Target, isoform b of RutC family protein C23G10.2: MRTKVLDMAQKVTRQIISSANAPGAIGPYSQAVRAGNTIYLSGSLGLDPKTGDLKEGVVEQTHQSLKNLGEVLKAAGADYGNVVKTTVLLQNIADFAAVNEVYGQYFKSPYPARAAYQVAALPKGGLVEIEAVAIAGEIEEVKN

Starting antibody Fv, with heavy (HC) and light (LC) chains each numbered sequentially: VH: QVQLVQSGAELKKPGSSVKVSCKASGYDEEIPAVNWVKQAPGQGLEWIGRIYTESGKTHYNQDFKDKATLTVDKSTNTAYMELSSLRSEDTAVYYCARQEKGYLIDWGQGTLVTVSS VL: DIQMTQSPSTLSASVGDRVTITCKASENIFFFLSWYQQKPGKAPKLLIYGASKLQTGVPSRFSGSGSGTDFTLTISSLQPDDFATYYCGQFYTTPWTFGQGTKVEVK

In silico complex, binder last:
């Protein structure tokens, strides 16, 4: 007789995270969702959270995108050091060097894993959008 | 308790100019952006432009770039719109509105500008 | 520029009716749409933002739906205070543009 290998499904937690200091979720999405120890942050445009308007220029939009991500991370009890993965969406790949220079002011070694690529368009005519995945809690670095 | 109070109605002759004020009161923080909207008699709403109060930077609807000039006096929490070279088609109610989080939330009571010879 | 087209231009209704007003954008505006109510001699009043979010202090009989290019304002049971002109406005890209309005009047 075959042993039952199916256990009763355990309940898992899901936490919806929001910050009033970042652009609000206007539409069917959350600013971030924590599932277990993993925090999934929605893509962040370079929108000023008070006016809702894009900053002018890709450098300023990159700063604002990362500040907005920082506010959502803070609402989740985390910071930039908890980020393990980013995705950088660019309106124009020629902006990558400028975006990268700003990015390095917020993320320090050891860096998150990263994908970066050009897209056909971003909402509101954005020049850059950055999404992230973070791990909640204190991170211990291990050596090989 | 929070409100935008606009200056009173104006009767103007063609070729003159008018300056409409919009004073903000009852807000805990400086309004980040003020927008201006035109409503001609019996017509809908037409966006004129906005001004960011911190920087004084302006963005205009192209249809109004040679007609309207937006300014702000931070010391009095007052935004201004000046309309130049007035013509009969400039007769309208003009509203100021507070922009918050990408939308126009609080609106002033409106200022009727009438241009007639 | 993004054109906003409302339907109908005028609507006759009685107290208690379900009222539906539509707004169509000439381009995808995602969910960057607001609905305003305006009574004669008064400033527009925000009802709905983000296509479906109810502004503070607005009665729950007002609701908004839609995304992309097609949007709807619904009044579930019309009240005497609801006879007014309604406008949609898009806040996706400048210039901000508004529908031509829908006048809701007594049947």
């Amino acid at each position: 007789m075959r042993t039952k290998v199916l256990d009763m499904a355990q309940k898992v937690t899901r936490q919806i995270i929001s910050s009033a200091n970042a652009p609000g979720a206007i539409g069917p999405y959350s600013q971030a969702v924590r599932a277990g120890n993993t925090i999934y942050l929605s893509g962040s445009l370079g929108l000023d959270p008070k006016t809702g308007d894009l900053k002018e220029g890709v450098v300023e939009q990159t700063h604002q995108s990362l500040k907005n991500l920082g506010e959502v991370l803070k609402a989740a009890g985390a910071d930039y050091g908890n980020v393990v993965k980013t995705t950088v969406l660019l309106q124009n790949i020629a902006d990558f060097a400028a975006v990268n220079e700003v990015y390095g002011q917020y993320f320090k070694s050891p860096y998150p894993a990263r994908a970066a690529y050009q897209v056909a368009a971003l909402p509101k005519g954005g020049l850059v959008e950055i999404e992230a995945v973070a791990i909640a809690g204190e991170i211990e670095e291990v050596k090989n | 308790q929070v409100q935008l109070v606009q200056s009173g109605a104006e009767l103007k002759k063609p070729g003159s100019s008018v300056k409409v004020s919009c004073k903000a009161s009852g807000y805990d923080e400086e309004i980040p952006a003020v927008n201006w909207v035109k409503q001609a008699p019996g017509q809908g709403l037409e966006w004129i432009g906005r001004i960011y109060t911190e920087s004084g930077k302006t963005h205009y609807n192209q249809d109004f770039k040679d007609k309207a000039t937006l300014t702000v006096d931070k010391s009095t929490n007052t935004a201004y719109m000046e309309l130049s070279s007035l013509r009969s088609e400039d007769t309208a109610v003009y509203y100021c509105a507070r922009q918050e989080k990408g939308y126009l939330i609080d609106w002033g009571q409106g200022t009727l500008v009438t241009v007639s010879s | 520029d993004i054109q906003m087209t409302q339907s109908p231009s005028t609507l006759s209704a009685s107290v208690g009716d379900r009222v539906t007003i539509t707004c169509k954008a000439s381009e995808n505006i995602f969910f960057f749409l607001s609905w305003y109510q305006q009574k004669p001699g008064k400033a527009p009043k925000l009802l709905i933002y983000g296509a479906s979010k109810l502004q503070t202090g607005v009665p729950s009989r007002f609701s908004g739906s839609g995304s992309g290019t097609d949007f709807t304002l619904t009044i579930s049971s019309l009240q005497p205070d609801d006879f007014a002109t309604y406008y949609c406005g898009q806040f996706y890209t400048t210039p901000w543009t508004f529908g031509q309005g829908t006048k809701v009047e007594v049947k």

Every structure and binding outcome here is a computational prediction, not a measurement.

## Step 1: HC 100, LC 92

Does HC Glu100→Asp + LC Tyr92→Lys make the binder less sticky toward the target? Yes, it is predicted to be less sticky.

LC Tyr92, in CDR-L3, packs against target Pro123 and Lys124 and hydrogen-bonds to the latter's backbone. Lysine keeps neither interaction and brings like charges together, a plausible cost. In CDR-H3, either acid at HC 100 only grazes target Lys50 and Thr51.

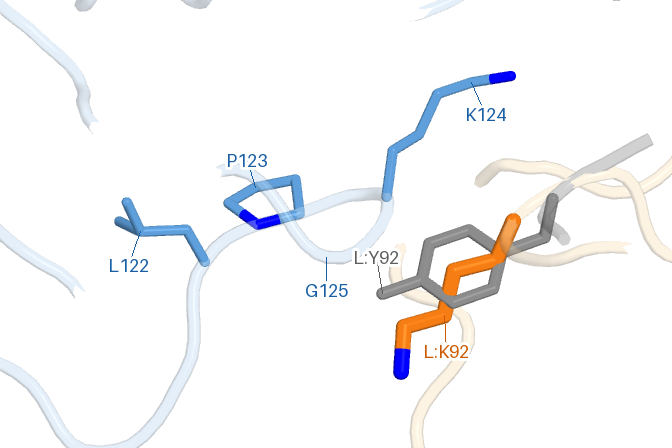
LC Tyr92→Lys beside target Pro123 and Lys124, with the old side chain gray, the new one orange and the target blue. Dashes in these pictures mark polar contacts in a single prediction; the description keeps to bonds found in a majority of the models.

## Step 2: HC 50 and 99

Is the binder improved by HC Arg50→Asn + HC Gln99→His? It appears not; predicted binding worsens greatly.

Target Asp53 makes a salt bridge with HC Arg50 (CDR-H2) and a hydrogen bond with HC Gln99 (CDR-H3), which also bonds to the target's Thr51 backbone. The variant cannot be placed reliably, perhaps because this polar network is disrupted.

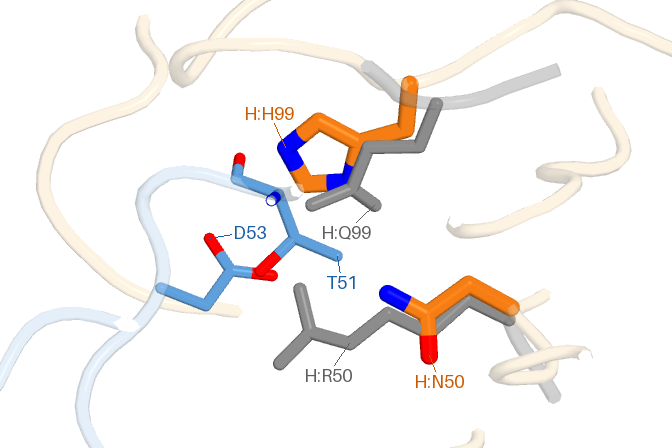
HC Arg50→Asn + HC Gln99→His near target Thr51 and Asp53.

## Step 3: HC 50 and 52

Does the HC Arg50→Asn + HC Tyr52→Pro variant bind less well than the incumbent, the best design so far? Yes, far less well in the model.

HC Tyr52 lies against target Thr51 and Asp53, hydrogen-bonding to the latter. Proline cannot donate that bond, and asparagine lacks arginine's charge. Again the binding geometry is uncertain, with Arg50's removal the common suspect.

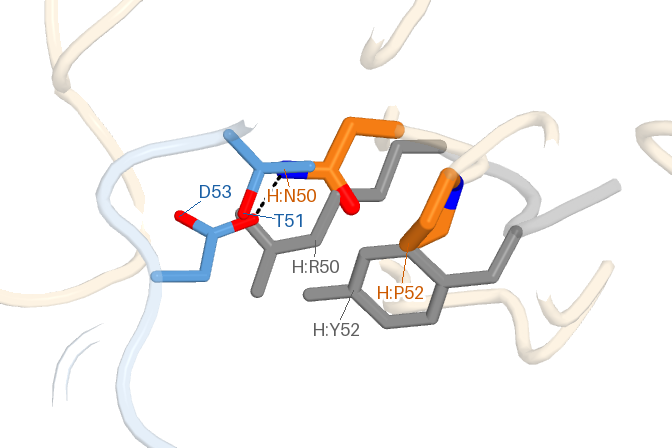
HC Arg50→Asn + HC Tyr52→Pro near target Thr51 and Asp53.

## Step 4: HC 57, LC 92

With HC Lys57→Tyr + LC Tyr92→Gln, does the binder lose stickiness? No, it is computed to be about equally sticky.

HC 57 loses its salt bridge to target Glu56. LC Gln92 preserves the bond to target Lys124's backbone, while LC Phe30 and Phe32 pick up packing on target Pro123. Gains may offset losses, and the starting design stays.

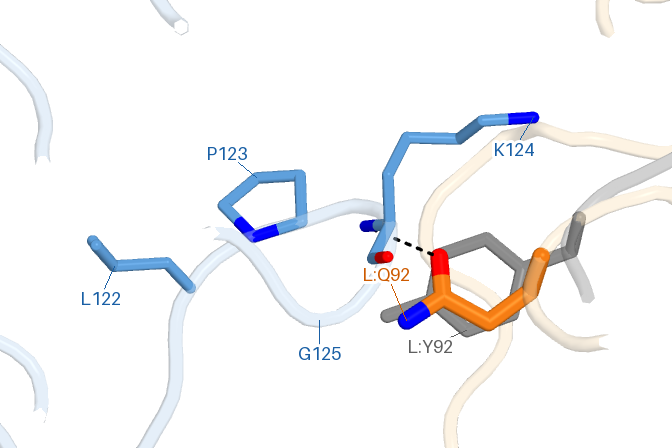
LC Tyr92→Gln beside target Pro123 and Lys124.

## Step 5: LC 32 and 92

Does LC Phe32→Tyr + LC Tyr92→Asn improve the binder? It appears so; predicted binding strengthens, and this becomes the incumbent.

LC Asn92 gives up tyrosine's packing but retains the bond to target Lys124's backbone. In CDR-L1, Tyr32 covers target Pro123 as well as Lys124, and Phe30 also reaches Pro123. A compact amide may leave these rings room to settle, though neither substitution is tested alone.

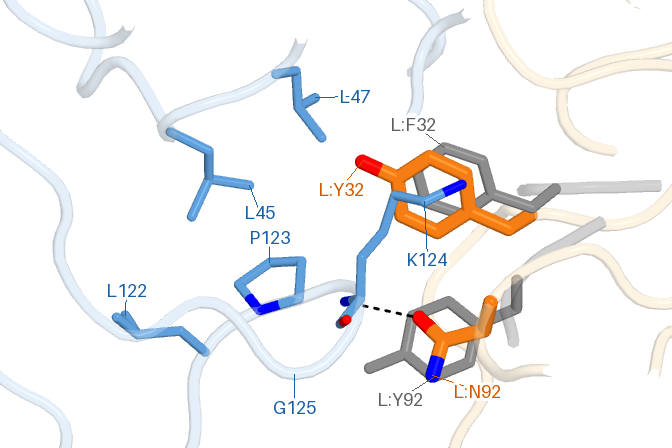
LC Phe32→Tyr + LC Tyr92→Asn around target Leu47, Pro123 and Lys124.

## Step 6: HC 52, LC 49

Does the HC Tyr52→Arg + LC Tyr49→His variant bind less well than the incumbent? No, about as well by prediction, so the incumbent stays.

HC Arg52 keeps none of tyrosine's steady contacts with target Thr51 and Asp53. Framework position LC 49 has no lasting target contact either way. Tyr52 therefore seems more replaceable than its contacts suggest.

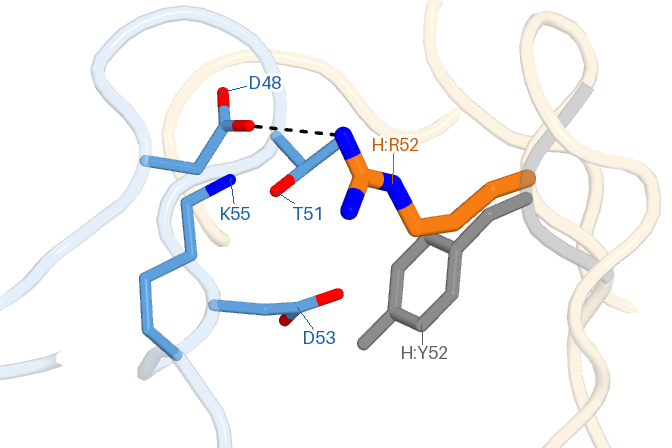
HC Tyr52→Arg near target Thr51 and Asp53.

## Step 7: LC 32 and 53

Does LC Tyr32→Trp + LC Lys53→Leu make the binder less sticky? No, modelled stickiness is about equal, and neither substitution is kept.

LC Trp32 trades target Pro123 for Ile26 and Leu47 while staying on Lys124. In CDR-L2, Leu53 rests on target Ile26 as lysine does. This largely nonpolar patch seems to accept a bigger ring without rewarding it.

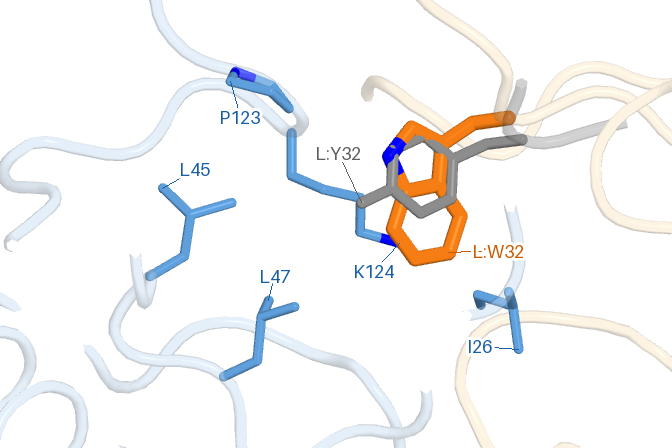
LC Tyr32→Trp among target Ile26, Leu47, Pro123 and Lys124.

## Step 8: HC 100, LC 92

Is the binder improved by HC Glu100→Asp + LC Asn92→Glu? It appears not; computed binding worsens.

LC Glu92 keeps the bond to target Lys124's backbone but forms no salt bridge, and HC Asp100 remains marginal. The contacts do not explain the decline. Asp100 also features in step 1, so it could contribute to both setbacks.

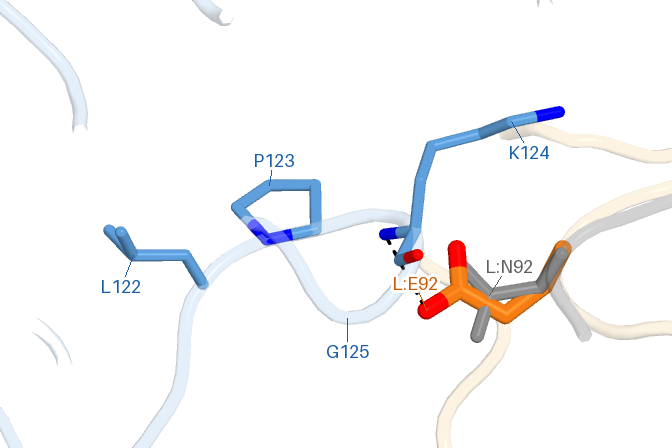
LC Asn92→Glu beside target Pro123 and Lys124.

## Step 9: LC 30 and 49

Is the LC Phe30→Ile + LC Tyr49→Phe variant a weaker binder than the incumbent? Yes, it is predicted to bind less well.

LC Phe30 spans target Leu122 and Pro123, whereas isoleucine reaches only Pro123. LC Phe49 gains packing on target Ile26, evidently without rescuing the pair. A flat ring may suit the proline better than a branched chain does.

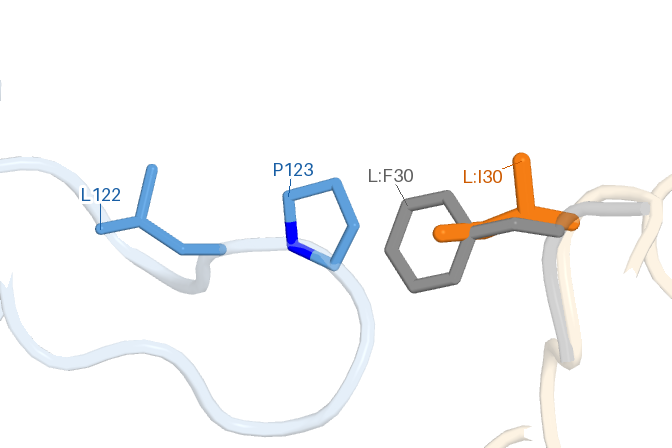
LC Phe30→Ile against target Leu122 and Pro123.

## Step 10: HC 33, LC 30

With HC Ala33→Val + LC Phe30→Tyr, does the binder become less sticky? No, it is predicted to be stickier, and becomes the incumbent.

In CDR-H1, Val33 reaches target Thr51, which alanine does not, while neighboring Pro32 loses that contact. Valine's extra methyl groups plausibly fit more snugly. LC Tyr30 keeps a ring on target Pro123, and LC Thr93 gains packing on target Lys124. Tyr30 also lets go of target Leu122, so that loss alone is unlikely to explain step 9. Credit cannot be divided between the substitutions.

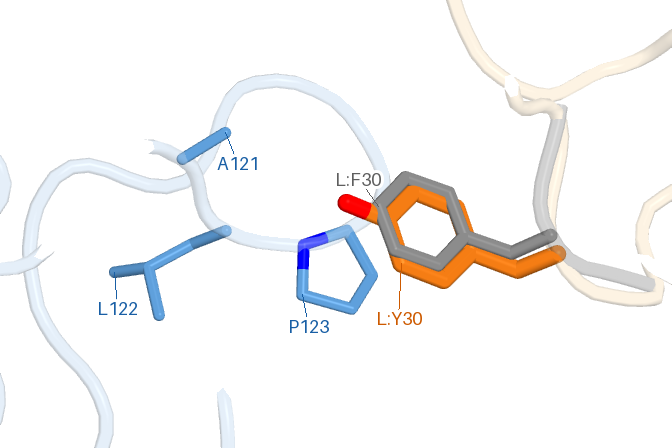
LC Phe30→Tyr beside target Leu122 and Pro123.

## Step 11: LC 32 and 92

Does LC Tyr32→Glu + LC Asn92→Trp improve the binder? It appears not; modelled binding worsens sharply.

LC Tyr32 sits against target Ile26 and Lys124, which glutamate merely brushes. LC Trp92 packs on target Pro123 and Lys124 but forfeits the backbone hydrogen bond, and LC Tyr30 and Thr93 lose their packing. A charge probably suits this nonpolar patch poorly, and tryptophan may crowd its neighbors.

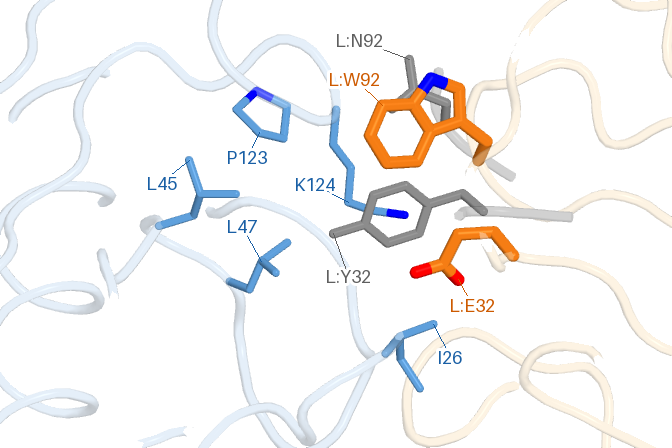
LC Tyr32→Glu + LC Asn92→Trp around target Ile26, Pro123 and Lys124.

## Step 12: HC 102, LC 30

Does the HC Gly102→Asp + LC Tyr30→Leu variant bind less well than the incumbent? Yes, it is expected to bind far less well.

HC Gly102, in CDR-H3, hydrogen-bonds to target Thr51 backbone to backbone, an approach that any side chain might obstruct. Leucine also removes the ring that lies on target Pro123. With no trustworthy model of the complex, either could be responsible.

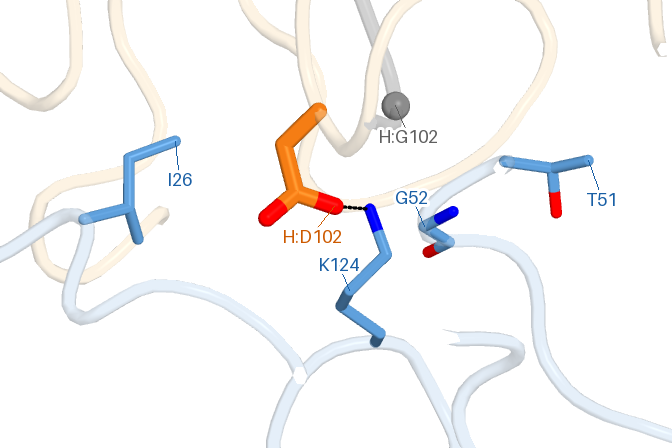
HC Gly102→Asp near target Thr51 and Gly52.

## Step 13: LC 32 and 93

Does LC Tyr32→Phe + LC Thr93→Ser reduce stickiness? No, the prediction is about level, and the incumbent stays.

LC Phe32 remains on target Lys124 and exchanges Ile26 for Pro123, while the smaller LC Ser93 loses its contact with Lys124. Both Tyr32's hydroxyl and Thr93's methyl look dispensable, hinting that Asn92 matters more in step 5.

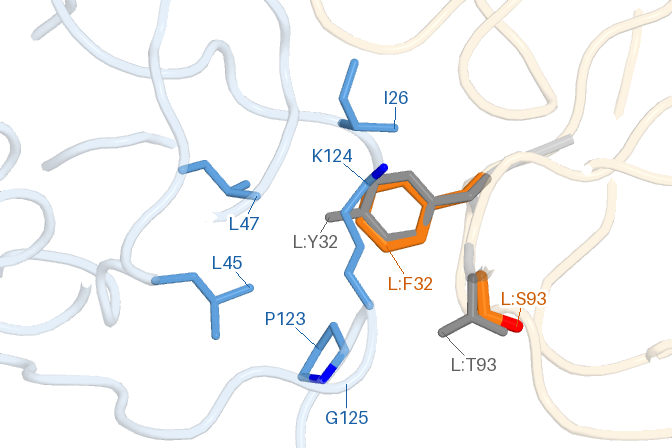
LC Tyr32→Phe + LC Thr93→Ser around target Ile26, Pro123 and Lys124.

## Step 14: HC 50 and 103

Is the binder improved by HC Arg50→Gly + HC Tyr103→Ser? It appears not; predicted binding is much worse.

Glycine abolishes the salt bridge to target Asp53, and LC Thr93 slips off target Lys124. Neither residue at HC 103 contacts the target steadily, although tyrosine could support CDR-H3. The lost salt bridge is the likelier cause, consistent with steps 2 and 3.

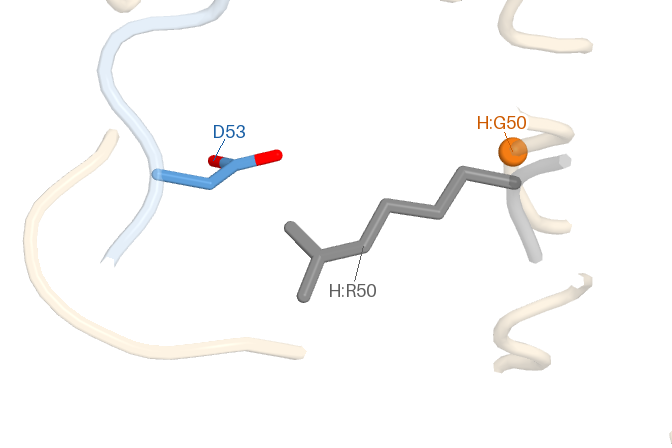
HC Arg50→Gly opposite target Asp53.

## What this target wants

The best design comes from step 10 and carries HC Ala33→Val + LC Phe30→Tyr + LC Phe32→Tyr + LC Tyr92→Asn. Its interface is confidently modelled, and its predicted binding is far better than the starting design's.

Its sequences: VH: QVQLVQSGAELKKPGSSVKVSCKASGYDEEIPVVNWVKQAPGQGLEWIGRIYTESGKTHYNQDFKDKATLTVDKSTNTAYMELSSLRSEDTAVYYCARQEKGYLIDWGQGTLVTVSS VL: DIQMTQSPSTLSASVGDRVTITCKASENIYFYLSWYQQKPGKAPKLLIYGASKLQTGVPSRFSGSGSGTDFTLTISSLQPDDFATYYCGQFNTTPWTFGQGTKVEVK

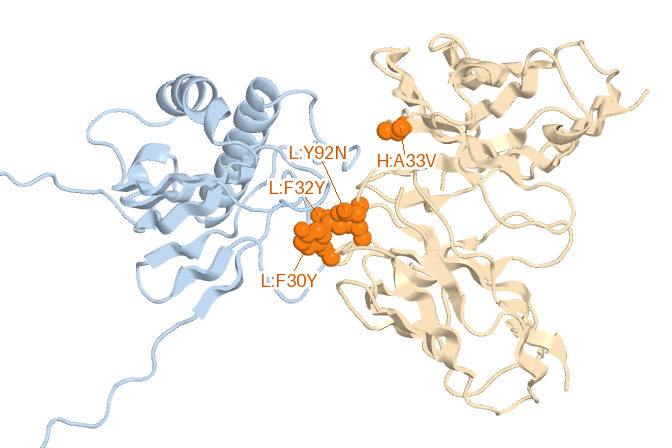
The whole final complex, with the target pale blue, the binder pale orange and side chains that differ from the start as orange spheres.

Against the target's Lys50–Asp53 stretch, the predictions favor a mostly polar grip: HC Arg50 for charge pairing, Gln99 for hydrogen bonding, and a close backbone approach by Lys101 and Gly102. HC Val33 adds compact nonpolar packing. HC 52 and 57 appear more forgiving.

Against target Ile26, Pro123 and Lys124, they favor aromatic rings at LC 30 and 32, alongside the untested Phe31. At LC 92 they favor a small, neutral side chain that preserves the bond to target Lys124's backbone.

They argue most consistently against replacing HC Arg50. Aspartate at HC 100 or 102, branched aliphatic chains at LC 30, glutamate at LC 32, and charged residues or tryptophan at LC 92 also look best avoided, although each is tested only alongside another substitution.